A nanobody against a MucBP domain protein

The target, a MucBP domain-containing protein from Limosilactobacillus fermentum: MIVSASTGGAKNLQQFEIMSFDFNQAATVNVKYVDTKGNQIAQGEVTYPNGANVNGTYTTGQLEIPNYKFVRMDDGTATGAKSLPATGTLTKAGDNGTVIYVYT

The starting nanobody: QVQLQESGGGLVQAGGSLRLSCAKSGRTSSIRATGWFRQAPGKEREFVAAILRSGGTTNYADSVKGRFTILRDKGMNTAYLQMNSLEPEDTAVYYCAAGTFLAFVEDLYQFWGQGTQVTVSS

The two are predicted to dock like this:
């Protein structure tokens, strides 16, 4: 939780709860578009329909890449890491992992 | 239908700076990414940096991170490569490229400039 309010003097904790309208902790994912050897071929963007926060949703999309064909979400054989699902829920503050599209 | 023109190359001492420009003209409405590649003598053309038109997303080759910055004019179809702390290994012909998404491989960019020489002397 990121709170920047001053606690000087006059009000108790209940006033700070009202000021905590930004209580949602920031959360993000990354997206990569790689060949079967793990070399990155393109970069896309992650969409956060409900904001990039814990309990929010992230979405990514497959790119139509000329002369490449989508083959799978990485199971570890291309990059060494297992891909997150293409869409999902942000379950923790900070980096939630990486969505990895593999092409040949 | 799309023309790219680089400028700003030249000779500079190691540790110096240059700013390259890439002006895009013609039917630019389909262009959503601008990239810079470079080619040293006897080597393959390599990715340097790229920027998306919307959102301003950027990416850089590891060899230039922290030294080079890619920028664009809002609405003017011009991209820039600010090159700081130049090293002799940065000597190359620098090419501007344009395409529909941010790509790291040259084959995925549809339009190219003629290149501008950058020479870094020790």
């Amino acid at each position: 939780m990121i709170v920047s309010a001053s606690t000087g003097g006059a009000k108790n904790l209940q006033q700070f709860e009202i000021m905590s309208f930004d209580f949602n902790q920031a959360a993000t994912v990354n997206v990569k578009y790689v060949d079967t050897k793990g070399n990155q071929i393109a970069q896309g963007e992650v969409t956060y329909p409900n904001g990039a926060n814990v309990n929010g949703t992230y979405t990514t999309g497959q790119l139509e890449i000329p002369n490449y064909k989508f083959v799978r979400m990485d199971d570890g054989t291309a990059t060494g890491a297992k891909s997150l699902p293409a869409t999902g829920t942000l379950t923790k503050a900070g980096d939630n992992g990486t969505v990895i599209y593999v092409y040949t | 239908q799309v023309q790219l023109q680089e400028s700003g190359g030249g000779l500079v001492q190691a540790g110096g700076s240059l700013r390259l420009s890439c002006a895009k003209s013609g039917r630019t409405s389909s262009i959503r990414a601008t990239g810079w590649f470079r080619q040293a003598p006897g080597k393959e053309r390599e990715f340097v940096a790229a920027i998306l038109r919307s959102g301003g997303t950027t990416n850089y080759a590891d060899s230039v991170k922290g030294r080079f910055t890619i920028l664009r004019d809002k609405g003017m179809n011009t991209a820039y490569l600010q090159m700081n702390s130049l090293e002799p290994e940065d000597t190359a012909v620098y090419y501007c490229a344009a395409g529909t998404f941010l790509a790291f491989v040259e084959d995925l960019y549809q339009f190219w400039g003629q290149g501008t020489q950058v020479t870094v002397s020790s």

The site lies in the target's loops, at Q40 to E45, L63 to P66, and Y68, and the nanobody meets it with CDR2 and CDR3. Numbering runs sequentially along each chain. All structures and binding outcomes here are computed, and none has been measured. Every replacement is in the binder, and each variant is made from, and compared with, the best design so far.

Q: In CDR3, F104 lies along target Q40 to Q43, with a backbone hydrogen bond to I41, while L108 rests on target I65, P66 and Y68. Does F104Y with L108Y enhance predicted affinity?

A: No, it diminishes it, and the model finds no reliable pose. Tyrosine may be too bulky or polar at either position.

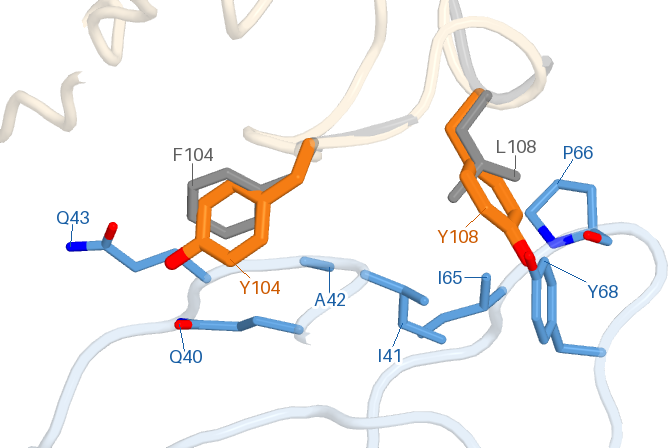
F104Y and L108Y overlaid on the earlier pose near target Q40 to Q43, I65, P66 and Y68, with old side chains gray, new ones orange and target residues blue. The close-ups each come from a single predicted structure, whose polar contacts are dashed; the text goes by what most predictions agree on, which may be fewer bonds.

Q: In CDR2, L52 touches target E45, and G56 has no steady contact. Should we expect L52M with G56L to leave binding intact, or change it?

A: Change it, for the better, and both carry forward. M52 keeps the contact, while L56 only grazes E45. Binder S54 gains a hydrogen bond to E45, and binder T57 settles against target Q43 and E45, so the benefit may come from a better-seated loop.

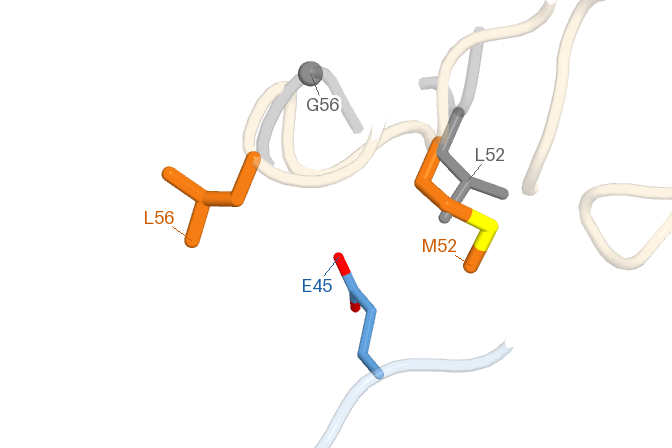
L52M and G56L beside target E45.

Q: In CDR3, F101 covers target A42, L63, I65 and P66, and V105 touches target I41. Up, down or flat: predicted binding after F101Y with V105D?

A: Down, sharply, with no dependable pose. A hydroxyl or a charge could be costly against these nonpolar residues, though we cannot tell which matters.

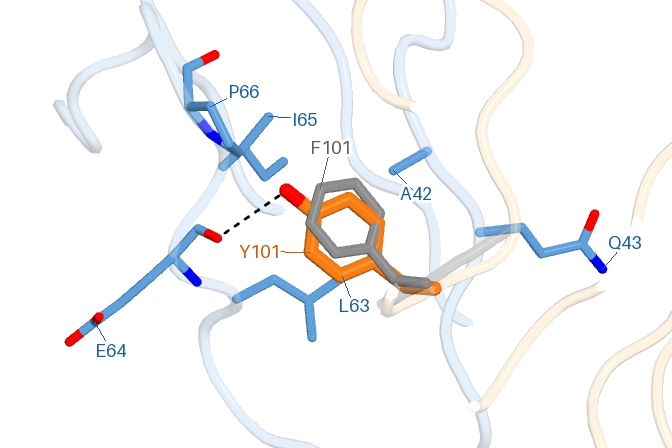
F101Y with target A42, Q43 and L63 to P66.

Q: T58 in CDR2 brushes target Q43, and L108 sits on target I65, P66 and Y68. How would you describe the predicted impact of T58H with L108V?

A: Negative, most likely. Both new residues keep the old partners, and CDR3 adds contacts with target E64, N67 and Y68. But binder M52, S54 and T57 lose contacts with target E45, which may outweigh those gains.

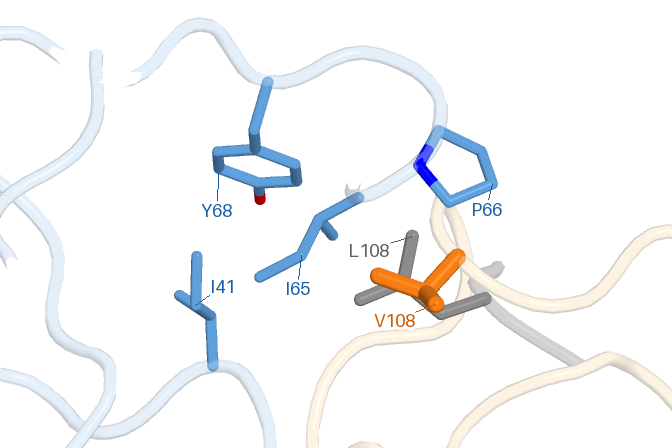
L108V with target I41, I65, P66 and Y68.

Q: L102 in CDR3 leans on target Q43 and hydrogen-bonds to it backbone to backbone, as F104 does to target I41. Is the L102F, F104L variant predicted to be a stronger binder?

A: No, a much weaker one, without a convincing pose. The swap preserves composition, so where the ring sits appears to matter, perhaps for keeping the backbones paired.

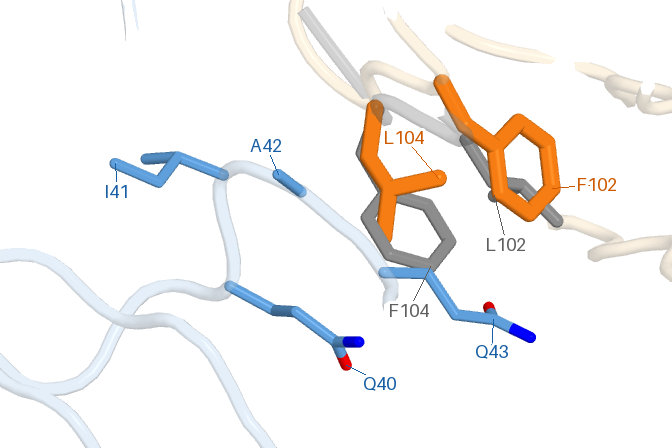
L102F and F104L along target Q40 to Q43.

Q: F101 covers the target's nonpolar patch around I65, and F104 lines target Q40 to Q43. Claim: F101L with F104Y leaves predicted binding about equal. True or false?

A: False; the variant is predicted to bind far worse, and its pose is uncertain. F104Y has now appeared in two setbacks, casting suspicion on its hydroxyl, though it is accompanied each time.

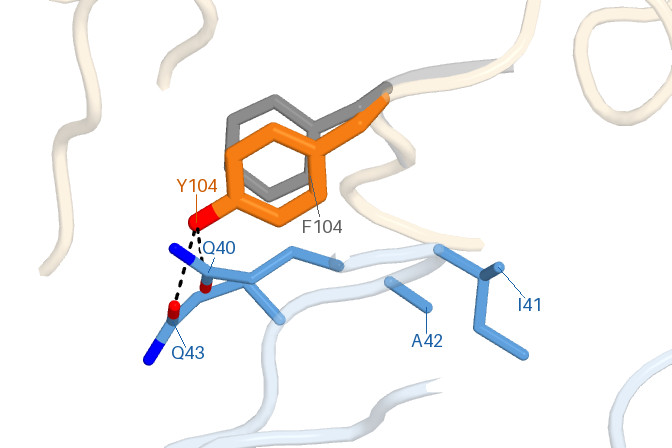
F104Y with target Q40 to Q43.

Q: M52 rests against target E45, which L56 only skims. Does M52K with L56Y enhance predicted affinity?

A: No, it greatly diminishes it. Lysine might seem a natural partner for glutamate, but no credible pose emerges, leaving no contacts to explain why.

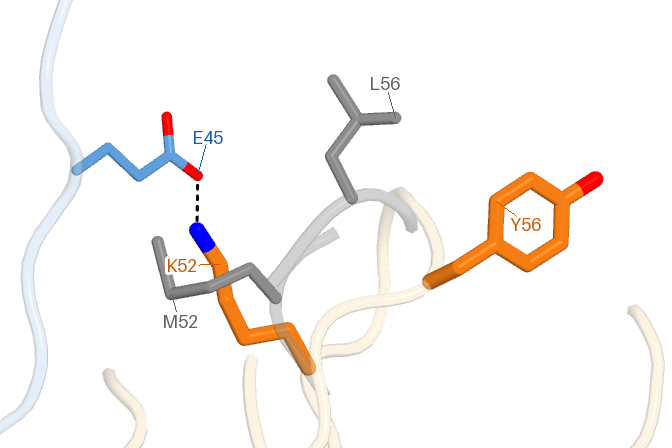
M52K and L56Y near target E45.

Q: F101 touches target A42, L63, I65 and P66. Should we expect F101E alone to leave binding intact, or change it?

A: Change it, for the worse. E101 retains only L63. Binder D107 gains a hydrogen bond to target N67, but CDR2 loses contacts with target E45. A carboxylate probably suits this nonpolar patch poorly.

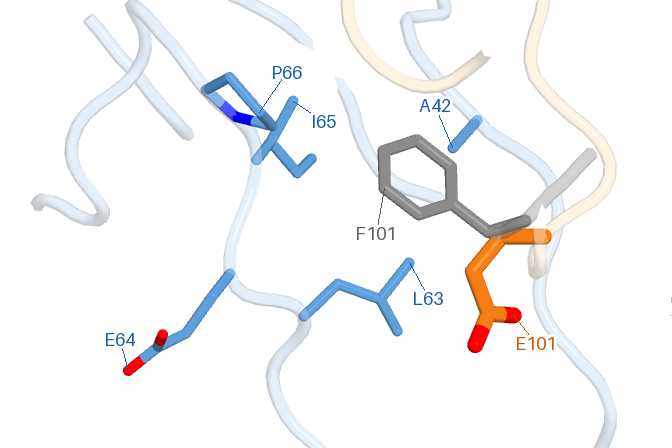
F101E with target A42 and L63 to P66.

Q: N59 in CDR2 lies against target Q43 and hydrogen-bonds to it. Up, down or flat: predicted binding after N59E?

A: Flat, and it is not adopted here. E59 keeps both interactions, plausibly because glutamate can accept a hydrogen bond from glutamine. Binder T57 slips off Q43, and binder L108 off target Y68.

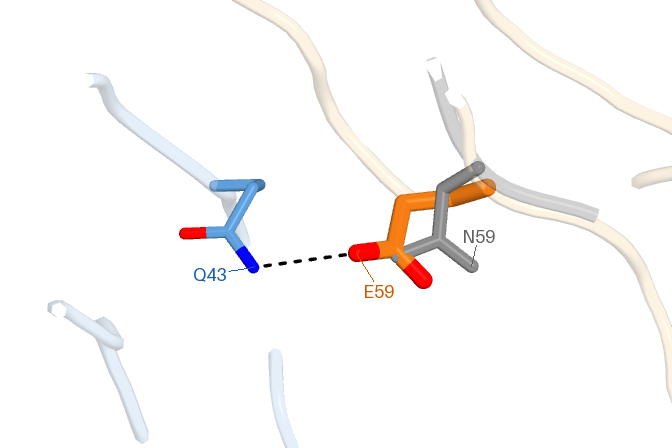
N59E beside target Q43.

Q: L102 pairs its backbone with target Q43, and its neighbor A103 grazes target I41 and A42. How would you describe the predicted impact of L102M with A103P?

A: Negative, most likely. Both keep their contacts, and binder M52 reaches target Q43 and G44. However, binder T57 and N59 no longer nestle against Q43, and F101 leaves target L63. Proline's rigidity or methionine's shape may shift the fit.

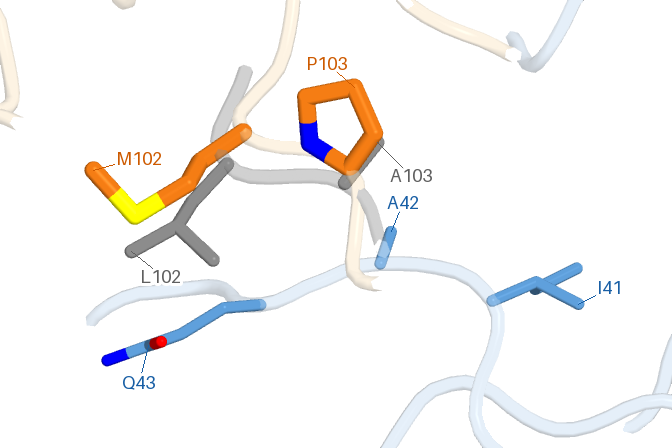
L102M and A103P with target I41, A42 and Q43.

Q: T57 touches target Q43 and E45 and hydrogen-bonds to E45, while L108 meets target I65, P66 and Y68. Is the T57V, L108F variant predicted to bind more strongly?

A: No, far more weakly, and the model cannot place it confidently. Valine mimics threonine's shape but lacks its hydroxyl, and phenylalanine may crowd the patch. Either could be responsible.

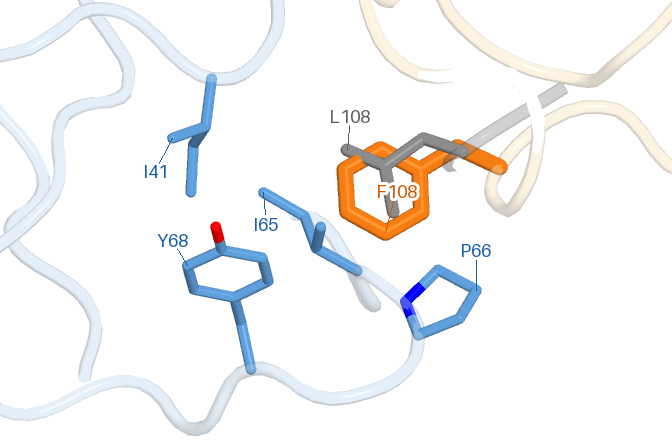
L108F with target I41, I65, P66 and Y68.

Q: F101 still spans target A42, L63, I65 and P66. Claim: the F101L variant and the best design so far have about equal predicted binding. True or false?

A: True, about equal, so F101 stays for now. L101 keeps L63 and I65, though binder S54 loses its bond to target E45. A nonpolar side chain seems sufficient without a ring, which points to F104Y as the trouble in their earlier pairing.

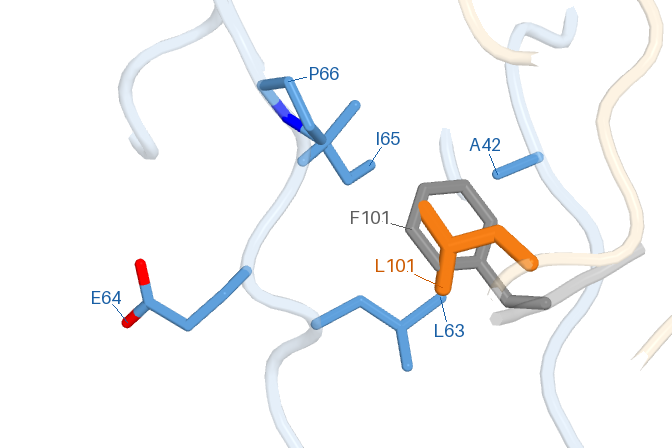
F101L with target A42 and L63 to P66.

Q: V105 touches target I41. Does V105Q enhance predicted affinity?

A: Yes, it does, and it carries forward. Q105 leaves I41 and hydrogen-bonds to target Y68, while binder L108 comes off Y68. The longer, neutral amide probably helps by reaching a polar partner that valine cannot bond with.

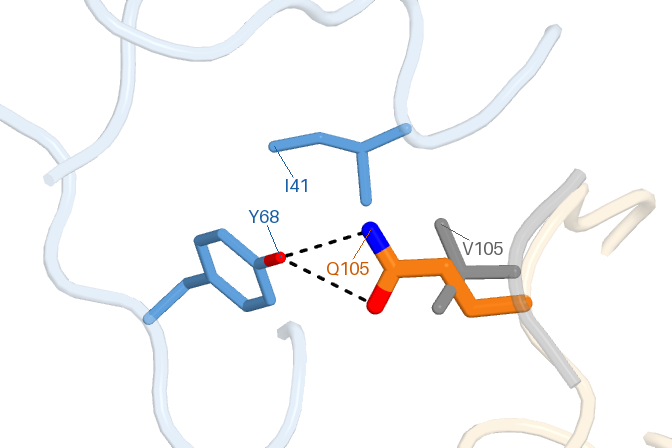
V105Q with target I41 and Y68.

Q: T57 touches target Q43 and hydrogen-bonds to E45, and A103 lightly meets target I41 and A42. Should we expect T57N with A103G to leave binding intact, or change it?

A: Change it, much for the worse, with no trustworthy pose. Asparagine can donate a hydrogen bond, but perhaps from the wrong place, and glycine may loosen CDR3.

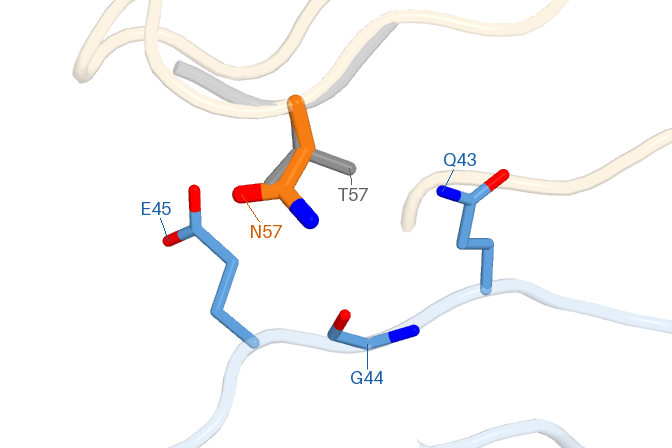
T57N overlaid on the earlier pose, with target Q43, G44 and E45.

Q: N59 hydrogen-bonds to target Q43, and F101 covers target A42, L63, I65 and P66. Up, down or flat: predicted binding after N59E with F101L, now that Q105 is present?

A: Up, and both carry forward. E59 keeps the bond to Q43, and L101 holds L63 and I65, while binder T57 and L102 pack less against Q43. The contacts do not explain the gain. Each replacement was neutral alone before, so the pairing or the presence of Q105 may matter.

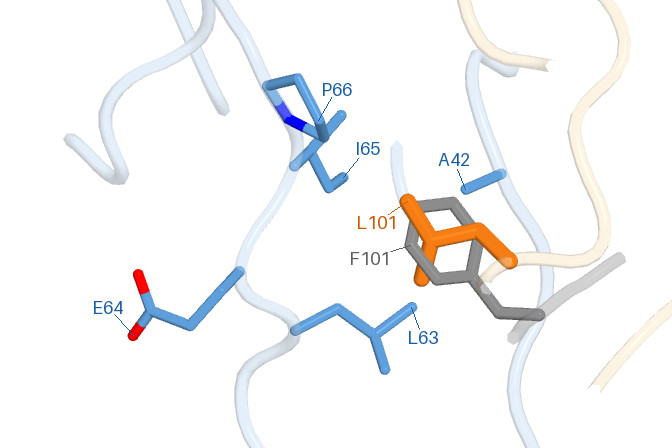
F101L with target A42 and L63 to P66.

Q: T57 hydrogen-bonds to target E45, and F104 runs along target Q40 to Q43. How would you describe the predicted impact of T57E with F104H?

A: Strongly negative, most likely, and no pose is well supported. E57 could repel E45, and histidine offers a smaller, more polar ring than phenylalanine.

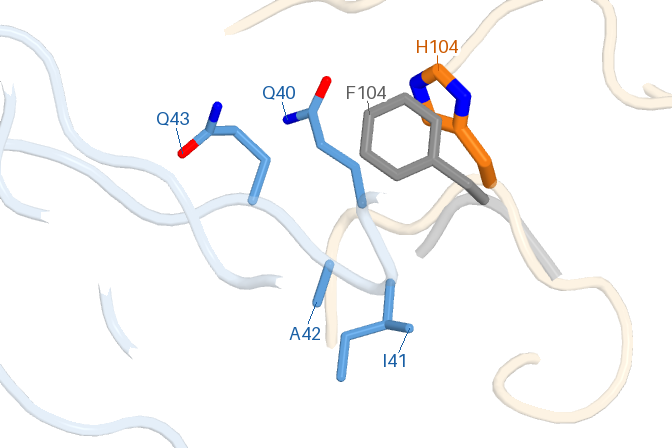
F104H overlaid on the earlier pose, with target Q40 to Q43.

Q: M52 lies on target G44 and E45, and E59 hydrogen-bonds to target Q43. Is the M52R, E59T variant predicted to be a stronger binder?

A: No, a far weaker one. R52 forms a salt bridge with E45 and a hydrogen bond to the Q43 backbone. Yet binder S54 and T57 lose their bonds to E45, and the shorter T59 scarcely reaches Q43. The new pairing apparently cannot repay those losses.

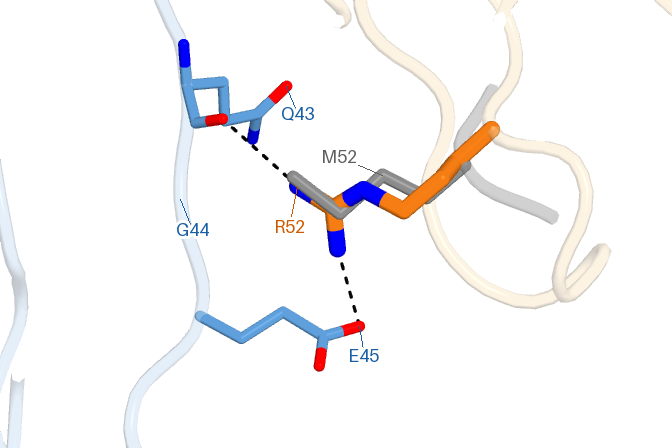
M52R with target Q43, G44 and E45.

Q: D107 in CDR3 has no steady target contact. Claim: the D107H variant and the best design so far have about equal predicted binding. True or false?

A: True, about equal, and D107 stays. H107 only brushes target Y68, suggesting that this position lies at the interface's edge.

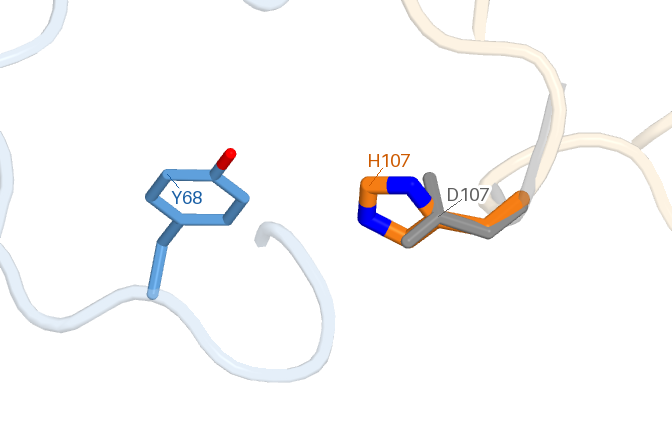
D107H near target Y68.

Q: T57 hydrogen-bonds to target E45, and L108 rests on target I65 and P66. Does T57A with L108A enhance predicted affinity?

A: No, it falls steeply, and no clear pose remains. The alanines remove a hydroxyl and much nonpolar surface, and either loss could matter.

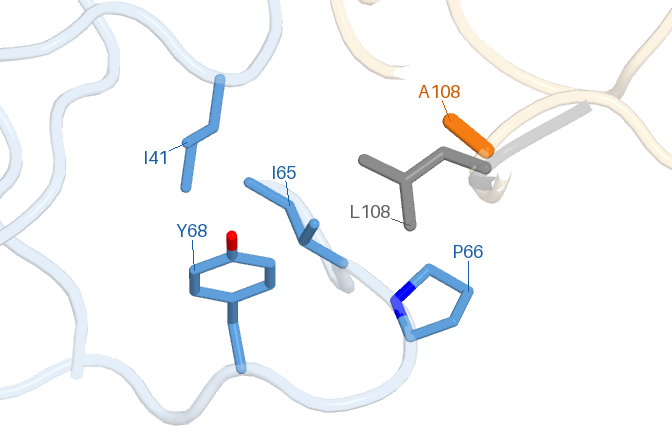
L108A overlaid on the earlier pose, with target I41, I65, P66 and Y68.

The best design overall combines L52M, G56L, N59E, F101L and V105Q. It is predicted to bind far better than the start, with moderate confidence in the modelled interface.

Its sequence: QVQLQESGGGLVQAGGSLRLSCAKSGRTSSIRATGWFRQAPGKEREFVAAIMRSGLTTEYADSVKGRFTILRDKGMNTAYLQMNSLEPEDTAVYYCAAGTLLAFQEDLYQFWGQGTQVTVSS

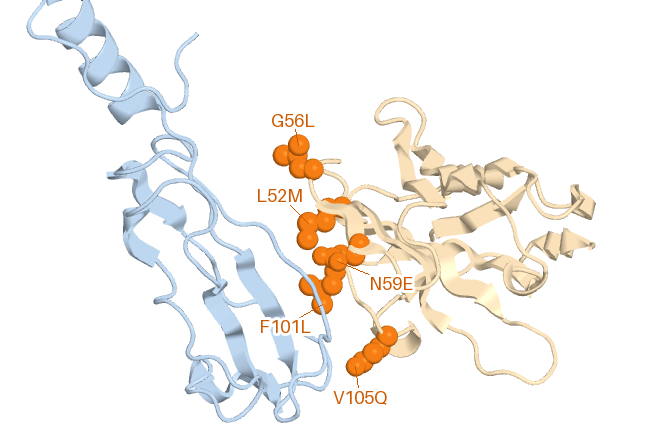
The final complex, with the target pale blue, the binder pale orange and side chains that differ from the start as orange spheres.

So what does this target want? Along target Q40 to Q43, the predictions favor backbone pairing through binder L102 and F104, with phenylalanine kept at 104. On the patch of target L63, I65 and P66, they favor nonpolar side chains: leucine or phenylalanine at binder 101, and leucine at 108. Around target E45, they favor methionine at binder 52 and the small hydrogen-bond donors S54 and T57. Glutamate or asparagine at binder 59 suits target Q43, and glutamine at 105 suits target Y68.

The predictions argue against a negative charge at binder 101, and against variants that put a positive charge at 52 or loosen CDR2's hold on target E45. Every variant altering binder T57, A103, F104 or L108 also fares worse, although these replacements always come in pairs, so the case for keeping any one of those residues remains an inference.